Tuning an antibody Fv against an SseB N-terminal domain protein

The target is a bacterial SseB protein N-terminal domain-containing protein.

Target sequence: MAAFIKQANTYFVALYPQSGGSGRINFYCADDYRLYVIFTEDAASSTNTFNAGTKTGVAYADIVHFPYYIDLARNEKPVNVTFNPDATPPRFVIHSNEPIGEGEM

Starting Fv, numbered sequentially along each chain: VH: QVQLVQSGAEVKKPGSSVKVSCKASGGTFKKFDLSWVRQAPGQGLEWMGGIEVKYGATNYAQKFQGRVTITADESTSTAYMELSSLRSEDTAVYYCARGVPLDDGGSFFFGFGLDIWGQGTTVTVSS VL: QSALTQPASVSASPGQSITISCTGTSSDVRNLPLVSWYQQHPGKAPKLLIFDVNIRASGVSHRFSGSKSGNTASLTISGLQAEDEADYYCSSSPSGVTIVFGTGTKVTVL

Computed backbone of the complex, before any changes:
């Protein structure tokens, strides 16, 4: 199955100071697809998943990278998610396709 | 298959404390997010608090702040809820419940809803 | 008081569809993040039907569906059956670490 792109329309953000500095970002995408990104200090010990029945991806990232994800989510339009469910483990890319520098002057 | 089995019914006097246990079987207990929810007779559901077992991180509803303590013992796969300074209004059924797991059992997302519930523990507070 | 308001009761005949609303009434639940729905029969623990607005829990009939618009979430039960007679609760998690339940709705099948 080939990878596919869904535009992220909204997102939900939570940062949990009491949980050793963990966080969550949910990207809600077109066609009821969603990507839940779990931020933790031990992200390397967890494996990405994709559930085709719920159209839901789960990815894990190091909490030190949380600000970069927030910066992307807040500042890029559109934000896209590429889903690659047949990768082992499943892969996801959160990205934009805006031309560099056009809106930055 | 995950199950949550709670301790038996309790009758308590005002001013005392109660400690309800919730033993998990199946799954990986240290990865669970667990909540405690109560229901007074004829009333709705009321969230009391929860724990992310992996981190020992607790959050409590403001109404119960200072009276409720939630703990977990990984060696016995058991969570506990202790409610102190009991009064007649605390008469209720107390449930433990697990948060919906994210799809590899590697982490749970608190607040996603409660997919597995214990059978409930009736606590009666009377003089 | 609960920050999420539901109608106290809703009734309909078998085969009909009903919709139960869940409305945030304070800034603490603005835009109803992470909405879930539960069914509770008398004397039983609640059962999760829907989480994160519209994802059905495992084993839940497709007759149950969820949606959200602004500060109101909705549970729709289509093809109403006698066993759907129960109490229904919504919940939201505005901080991602706390849960707020709605006031509950009794569904009666006529």
């Amino acid at each position: 199955m080939a990878a596919f792109i869904k535009q992220a329309n909204t997102y939900f953000v939570a940062l949990y100071p009491q949980s050793g500095g963990s966080g969550r970002i949910n990207f809600y995408c077109a066609d009821d697809y969603r990507l839940y990104v779990i931020f933790t200090e031990d992200a390397a010990s967890s494996t990405n998943t994709f559930n085709a029945g719920t159209k839901t991806g789960v990815a894990y990232a190091d909490i030190v990278h949380f600000p970069y994800y927030i910066d992307l989510a807040r500042n890029e339009k559109p934000v896209n998610v590429t889903f690659n469910p047949d990768a082992t483990p499943p892969r996801f890319v959160i990205h934009s396709n805006e031309p560099i520098g056009e809106g930055e002057m | 298959q995950v199950q949550l089995v709670q301790s038996g019914a309790e009758v308590k006097k005002p001013g005392s404390s109660v400690k309800v246990s919730c033993k998990a079987s199946g799954g990986t207990f240290k990865k669970f997010d667990l909540s405690w929810v109560r229901q007074a007779p004829g009333q709705g559901l009321e969230w009391m608090g929860g724990i992310e077992v992996k981190y020992g991180a607790t959050n409590y509803a403001q109404k119960f702040q200072g009276r409720v303590t939630i703990t977990a013992d990984e060696s016995t796969s058991t969570a506990y809820m202790e409610l102190s300074s009991l009064r007649s209004e605390d008469t209720a059924v107390y449930y433990c419940a697990r948060g919906v797991p994210l799809d590899d059992g590697g982490s749970f997302f608190f607040g996603f809803g409660l997919d597995i519930w214990g059978q409930g523990t009736t606590v009666t507070v009377s003089s | 008081q609960s920050a999420l308001t539901q109608p106290a009761s809703v009734s309909a005949s078998p085969g009909q569809s009903i919709t139960i609303s869940c409305t945030g009434t304070s800034s603490d639940v603005r835009n109803l993040p992470l909405v879930s729905w539960y069914q509770q029969h008398p004397g039983k623990a609640p059962k999760l039907l829907i989480f994160d607005v519209n994802i059905r829990a495992s084993g839940v009939s497709h007759r149950f569906s969820g949606s959200k618009s602004g500060n109101t979430a909705s549970l729709t039960i289509s093809g109403l059956q006698a066993e759907d007679e129960a109490d229904y609760y919504c919940s939201s998690s505005p901080s991602g670490v706390t849960i707020v339940f709605g006031t509950g709705t009794k569904v009666t099948v006529l």

All structures and effects here come from computational prediction, with no experiment to confirm them.

Following VH K54R, VH D103K and VL D52E, predicted binding drops sharply against the starting design, our first template. The mutant has no reliable docked position. In the template, VH Lys54 pairs with target Asp42, while VL Asp52 forms a salt bridge with target Arg34 and hydrogen bonds to Tyr28 and Tyr36. Glutamate keeps the charge but may be too long for that network, though either VH change could also be responsible.

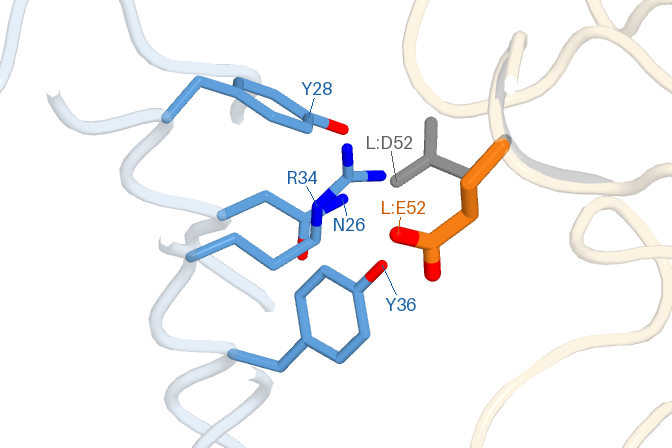
VL D52E overlaid on the template's pose near target Tyr28, Arg34 and Tyr36, with the old side chain gray, the new one orange and target residues blue. Each close-up shows one of several predicted models, with close polar atoms joined by dashes; some don't hold up in repeat predictions, and the text doesn't count them.

The mutant with VH D103N, G105Q and F110L plus VL V97I shows better predicted binding and becomes the template. In CDR-H3, VH Asp103 only grazed target Thr49, whereas asparagine hydrogen bonds to Thr49 and Tyr60. VH Gln105 reaches the backbone of target Thr47, where glycine had no steady contact. VH Leu110 gives up a faint contact with target Tyr16, and VL Ile97 sits against that ring as valine did. The new amides, able to both donate and accept hydrogen bonds, plausibly explain the gain.

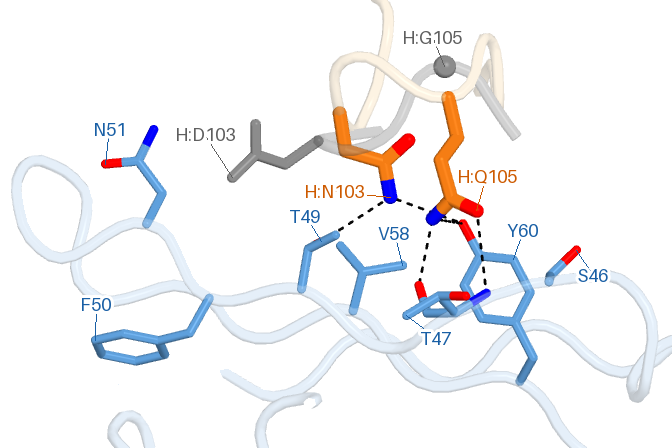
VH D103N and G105Q near target Thr47, Thr49 and Tyr60.

Combining VH K54H, VH N103L and VL N54Y is predicted to be strongly affinity-reducing, and no trustworthy pose emerges. Histidine is a mostly uncharged replacement for the lysine paired with target Asp42, and leucine cannot make the side-chain hydrogen bonds of VH Asn103. Tyrosine puts a large ring where VL Asn54 bonded to target Arg34. Any of these could matter.

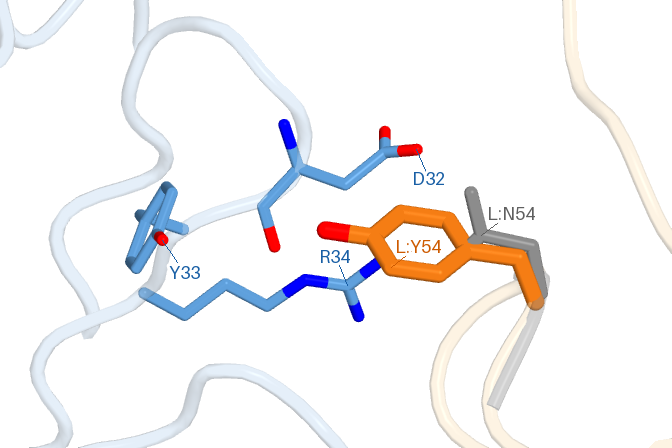
VL N54Y overlaid on the template's pose near target Asp32 and Arg34.

For VH A57Q with VL I55W, S93Y and P94F, predicted affinity falls far below the template's. The model cannot place this mutant with confidence. VL Ile55 had rested against target Arg34 and Thr54, while VH Ala57 only brushed target Gln18 and Ser19, and VL Ser93 and Pro94 brushed target Phe12. All four side chains grow, so crowding or distorted loops are reasonable guesses.

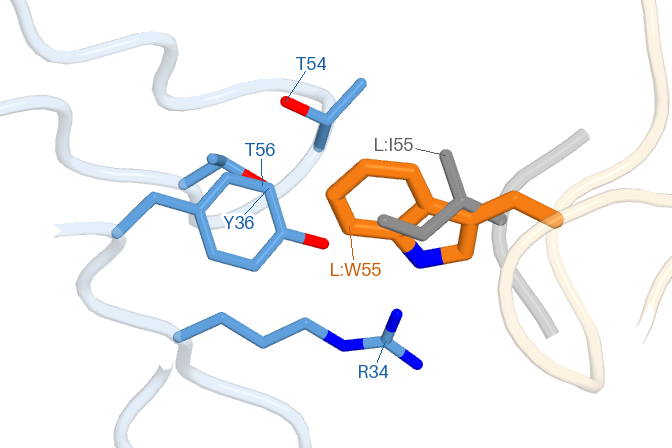
VL I55W near target Arg34 and Thr54.

Following VH Y55K and F112N, predicted binding is enhanced, and both changes enter the template. VH Phe112 lay against target Tyr36, and asparagine instead hydrogen bonds to target Arg24, an exchange that may suit this polar patch. In CDR-H2, VH position 55 trades packing on target Ser19 for a light touch on Ser22. VH Gln105 also loses its packing against target Thr47, so the contacts only partly explain the improvement.

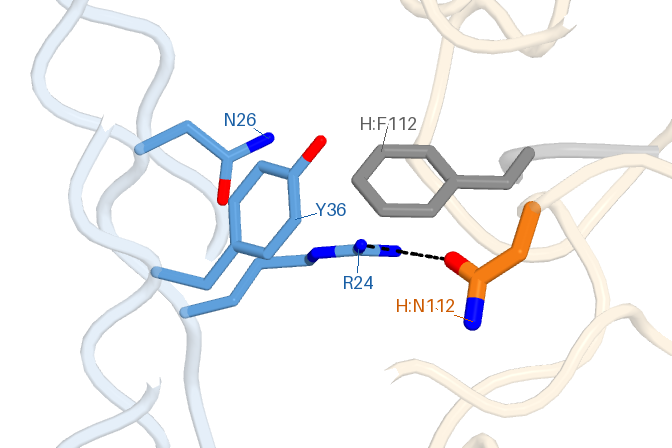
VH F112N near target Arg24 and Tyr36.

The mutant carrying VH L102V and N103T with VL L34D and S93F shows much poorer predicted binding and no dependable pose. Valine shortens the side chain that met target Tyr36, and threonine may not reach the partners of VH Asn103. Aspartate puts a charge where VL Leu34 lay against target Phe12, probably a poor match for that ring, and VL Phe93 adds bulk nearby.

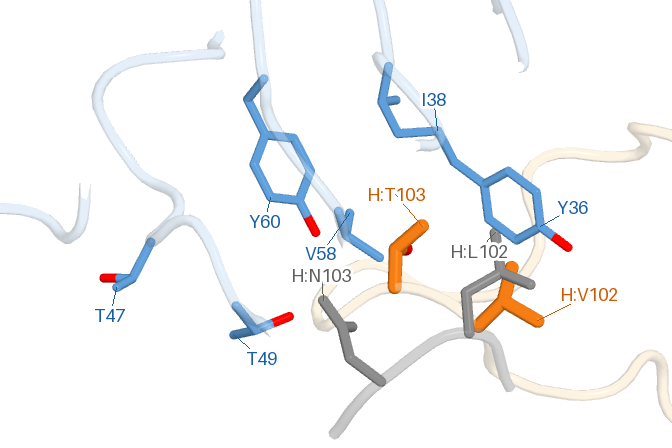
VH L102V and N103T near target Tyr36, Thr49, Val58 and Tyr60.

VH N103G and F108W with VL I97T rate as affinity-reducing in the prediction. VH Trp108 adds target Thr40 to the Ile38 and Tyr60 contacts of phenylalanine, and VL Thr97 still meets target Tyr16. But VH Gly103 loses the hydrogen bonds to target Thr49 and Tyr60, and VH Gln105 loses those it was making to Thr47 and Tyr60. The extra packing apparently cannot make up for them.

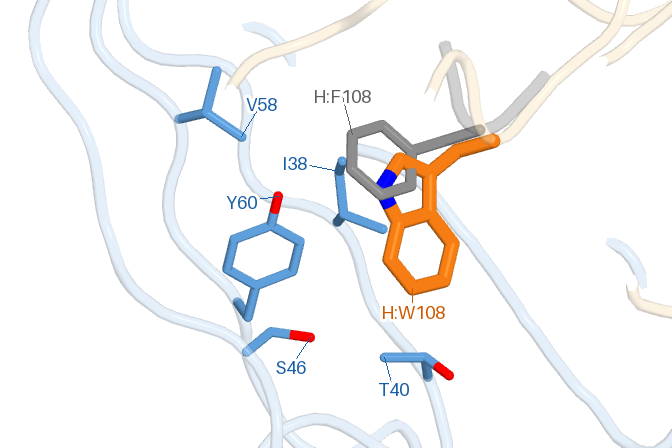
VH F108W near target Ile38, Thr40 and Tyr60.

With VH N103L and F108L, predicted affinity falls steeply relative to the template. Both leucines settle against target Ile38, with VH Leu108 also touching Tyr16, and both positions let go of Tyr60. The hydrogen bonds from VH positions 103 and 105 vanish, although VH Asp104 picks up new ones to target Ser46 and Tyr60. The loop seems to rearrange into a less favorable fit.

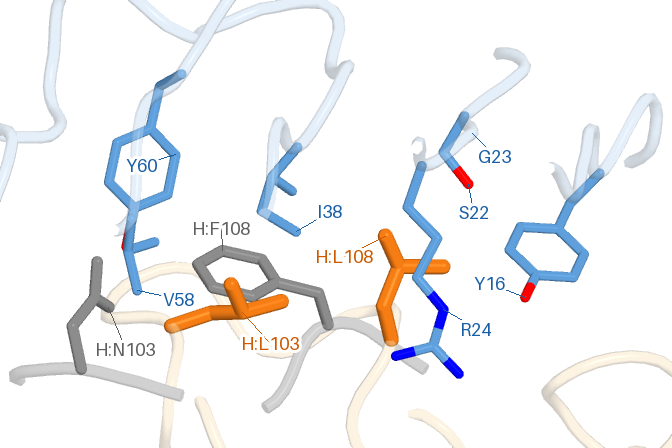
VH N103L and F108L near target Tyr16, Ile38 and Tyr60, with the old binder overlaid on the new pose.

Following VH F109Y and VL I55V, predicted binding is reduced. VH Tyr109 keeps phenylalanine's contacts with target Tyr16, Arg24 and Ile38 and adds a hydrogen bond to the Gly23 backbone. VL Val55 still meets target Arg34 and Thr54. These contacts do not account for the decline, though burying a hydroxyl or trimming a methyl group could carry a cost.

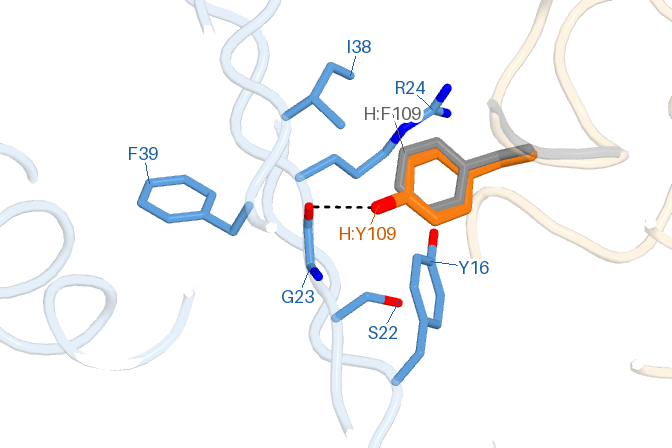
VH F109Y near target Tyr16, Gly23, Arg24 and Ile38.

The mutant with VH Q105Y and F109M plus VL S95M and G96N shows far poorer predicted binding. VH Tyr105 leans on target Ser46 and Thr47 without glutamine's hydrogen bonds, and VH Met109 misses target Ile38. In CDR-L3, VL Ser95 and Gly96 had made backbone hydrogen bonds to target Tyr16 and Arg24, respectively. Both bonds disappear, and new packing by VL Asn96 on target Phe12, Tyr16 and Arg24 seems a poor substitute.

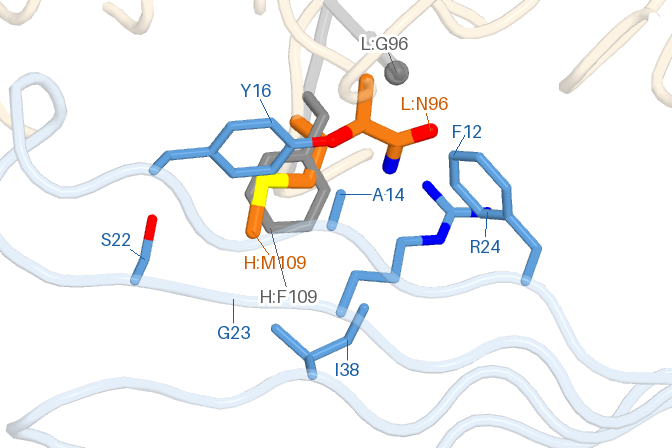
VH F109M and VL G96N near target Phe12, Tyr16, Arg24 and Ile38.

The model classes VH N103P and F108M with VL D52W as strongly affinity-reducing, and finds no convincing pose. Proline removes the amide at VH 103 and constrains the loop, while methionine replaces the ring that lay on target Ile38 and Tyr60. Tryptophan cannot supply the charge that paired VL Asp52 with target Arg34. The separate costs cannot be untangled.

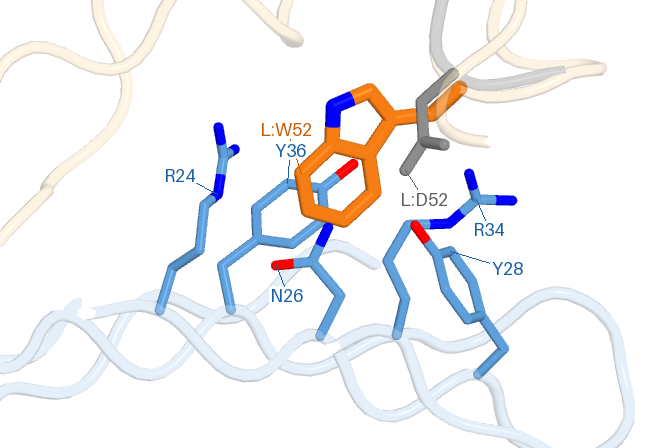
VL D52W overlaid on the template's pose near target Tyr28, Arg34 and Tyr36.

For VH K55H with VL L34F, D52T and G96P, predicted affinity again lands far below the template's, with the docking uncertain. VH Lys55 had only a marginal contact, but the VL changes all touch established ones. Threonine removes the charge facing target Arg34, phenylalanine adds bulk beside target Phe12, and proline may distort the backbone that bonded to target Arg24.

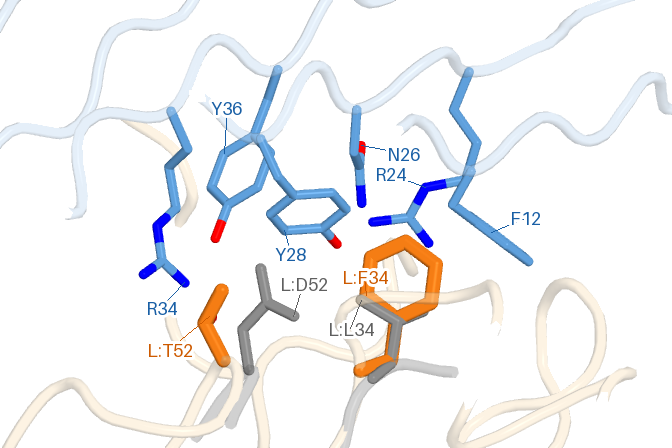
VL D52T and L34F overlaid on the template's pose near target Phe12, Tyr28, Arg34 and Tyr36.

Following VH N103S and F109L with VL N54G and G96L, predicted binding is greatly reduced, and no pose is credible. Serine shortens the hydrogen-bonding side chain at VH 103, and leucine removes the ring at VH 109. VL Asn54, which bonded to target Asp32 and Arg34, loses its side chain, while VL Leu96 may crowd the approach to target Arg24.

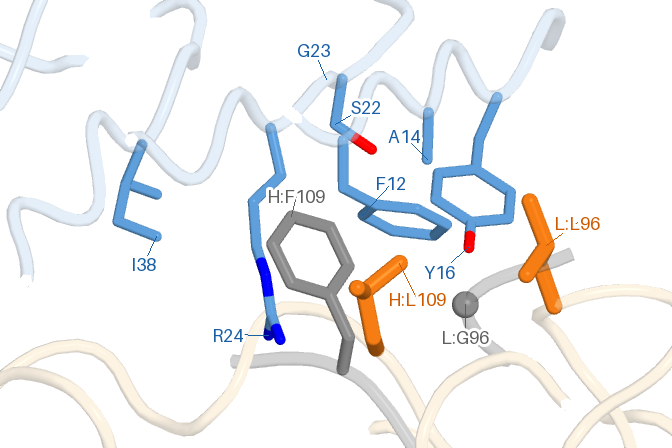
VH F109L and VL G96L near target Tyr16, Arg24 and Ile38.

The mutant with VH E52L, VH S107N and VL P33R shows better predicted binding and becomes the template. Neither VH position holds a steady target contact before or after. In CDR-L1, VL Arg33 lies against target Phe12 as proline did, and arginine can interact favorably with an aromatic face. VH Phe109 also gains contact with target Ser22 and Gly23, so part of the benefit may be indirect.

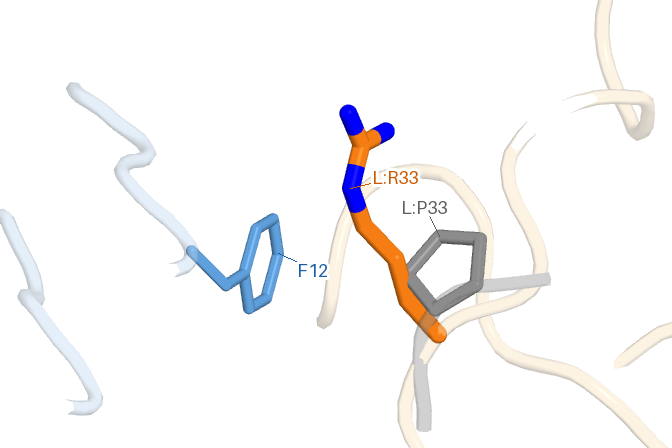
VL P33R beside target Phe12.

That template is the best design overall, with a confidently modelled interface and far better predicted binding than the start. It carries VH E52L, Y55K, D103N, G105Q, S107N, F110L and F112N, plus VL P33R and V97I.

Final sequence: VH: QVQLVQSGAEVKKPGSSVKVSCKASGGTFKKFDLSWVRQAPGQGLEWMGGILVKKGATNYAQKFQGRVTITADESTSTAYMELSSLRSEDTAVYYCARGVPLNDQGNFFLGNGLDIWGQGTTVTVSS VL: QSALTQPASVSASPGQSITISCTGTSSDVRNLRLVSWYQQHPGKAPKLLIFDVNIRASGVSHRFSGSKSGNTASLTISGLQAEDEADYYCSSSPSGITIVFGTGTKVTVL

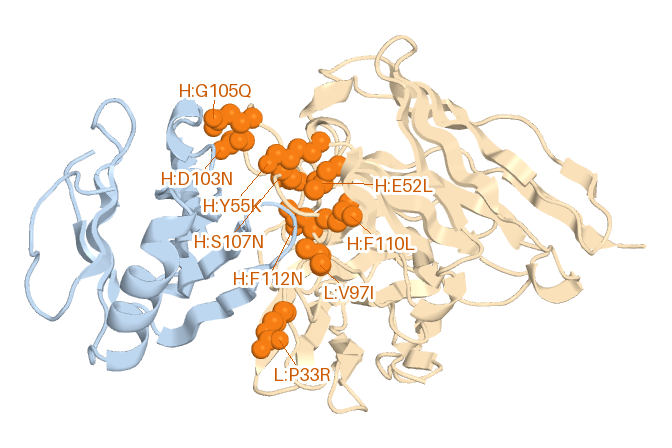
The final complex, with the target pale blue, the binder pale orange and side chains that differ from the start as orange spheres.

Since changes always came in groups, the preference at any one position is an inference. On the target's strands, the predictions favor hydrophobic side chains from CDR-H3: VH Leu102 against Tyr36 and Val58, VH Phe108 against Ile38, Thr40 and Tyr60, and VH Phe109 against Tyr16, Arg24 and Ile38. Beside these they favor amides, with VH Asn103 and Gln105 hydrogen bonding to target Thr47, Thr49 and Tyr60. A lysine in CDR-H2 pairs with target Asp42, from VH 54 at the start and VH 55 in the final model.

Around target Arg34, the predictions favor a short acid at VL 52, which also bonds to target Tyr28 and Tyr36, supported by VL Asn54 and Ile55. VL Arg33 covers target Phe12, VL Ile97 meets target Tyr16, and small residues at VL 95 and 96 appear to let the backbone reach target Tyr16 and Arg24. The predictions argue against replacing VL Asp52 or VH Asn103, swapping out the phenylalanines at VH 108 and 109, adding bulk at VL 93 to 96, or trading several hydrogen bonds for extra packing.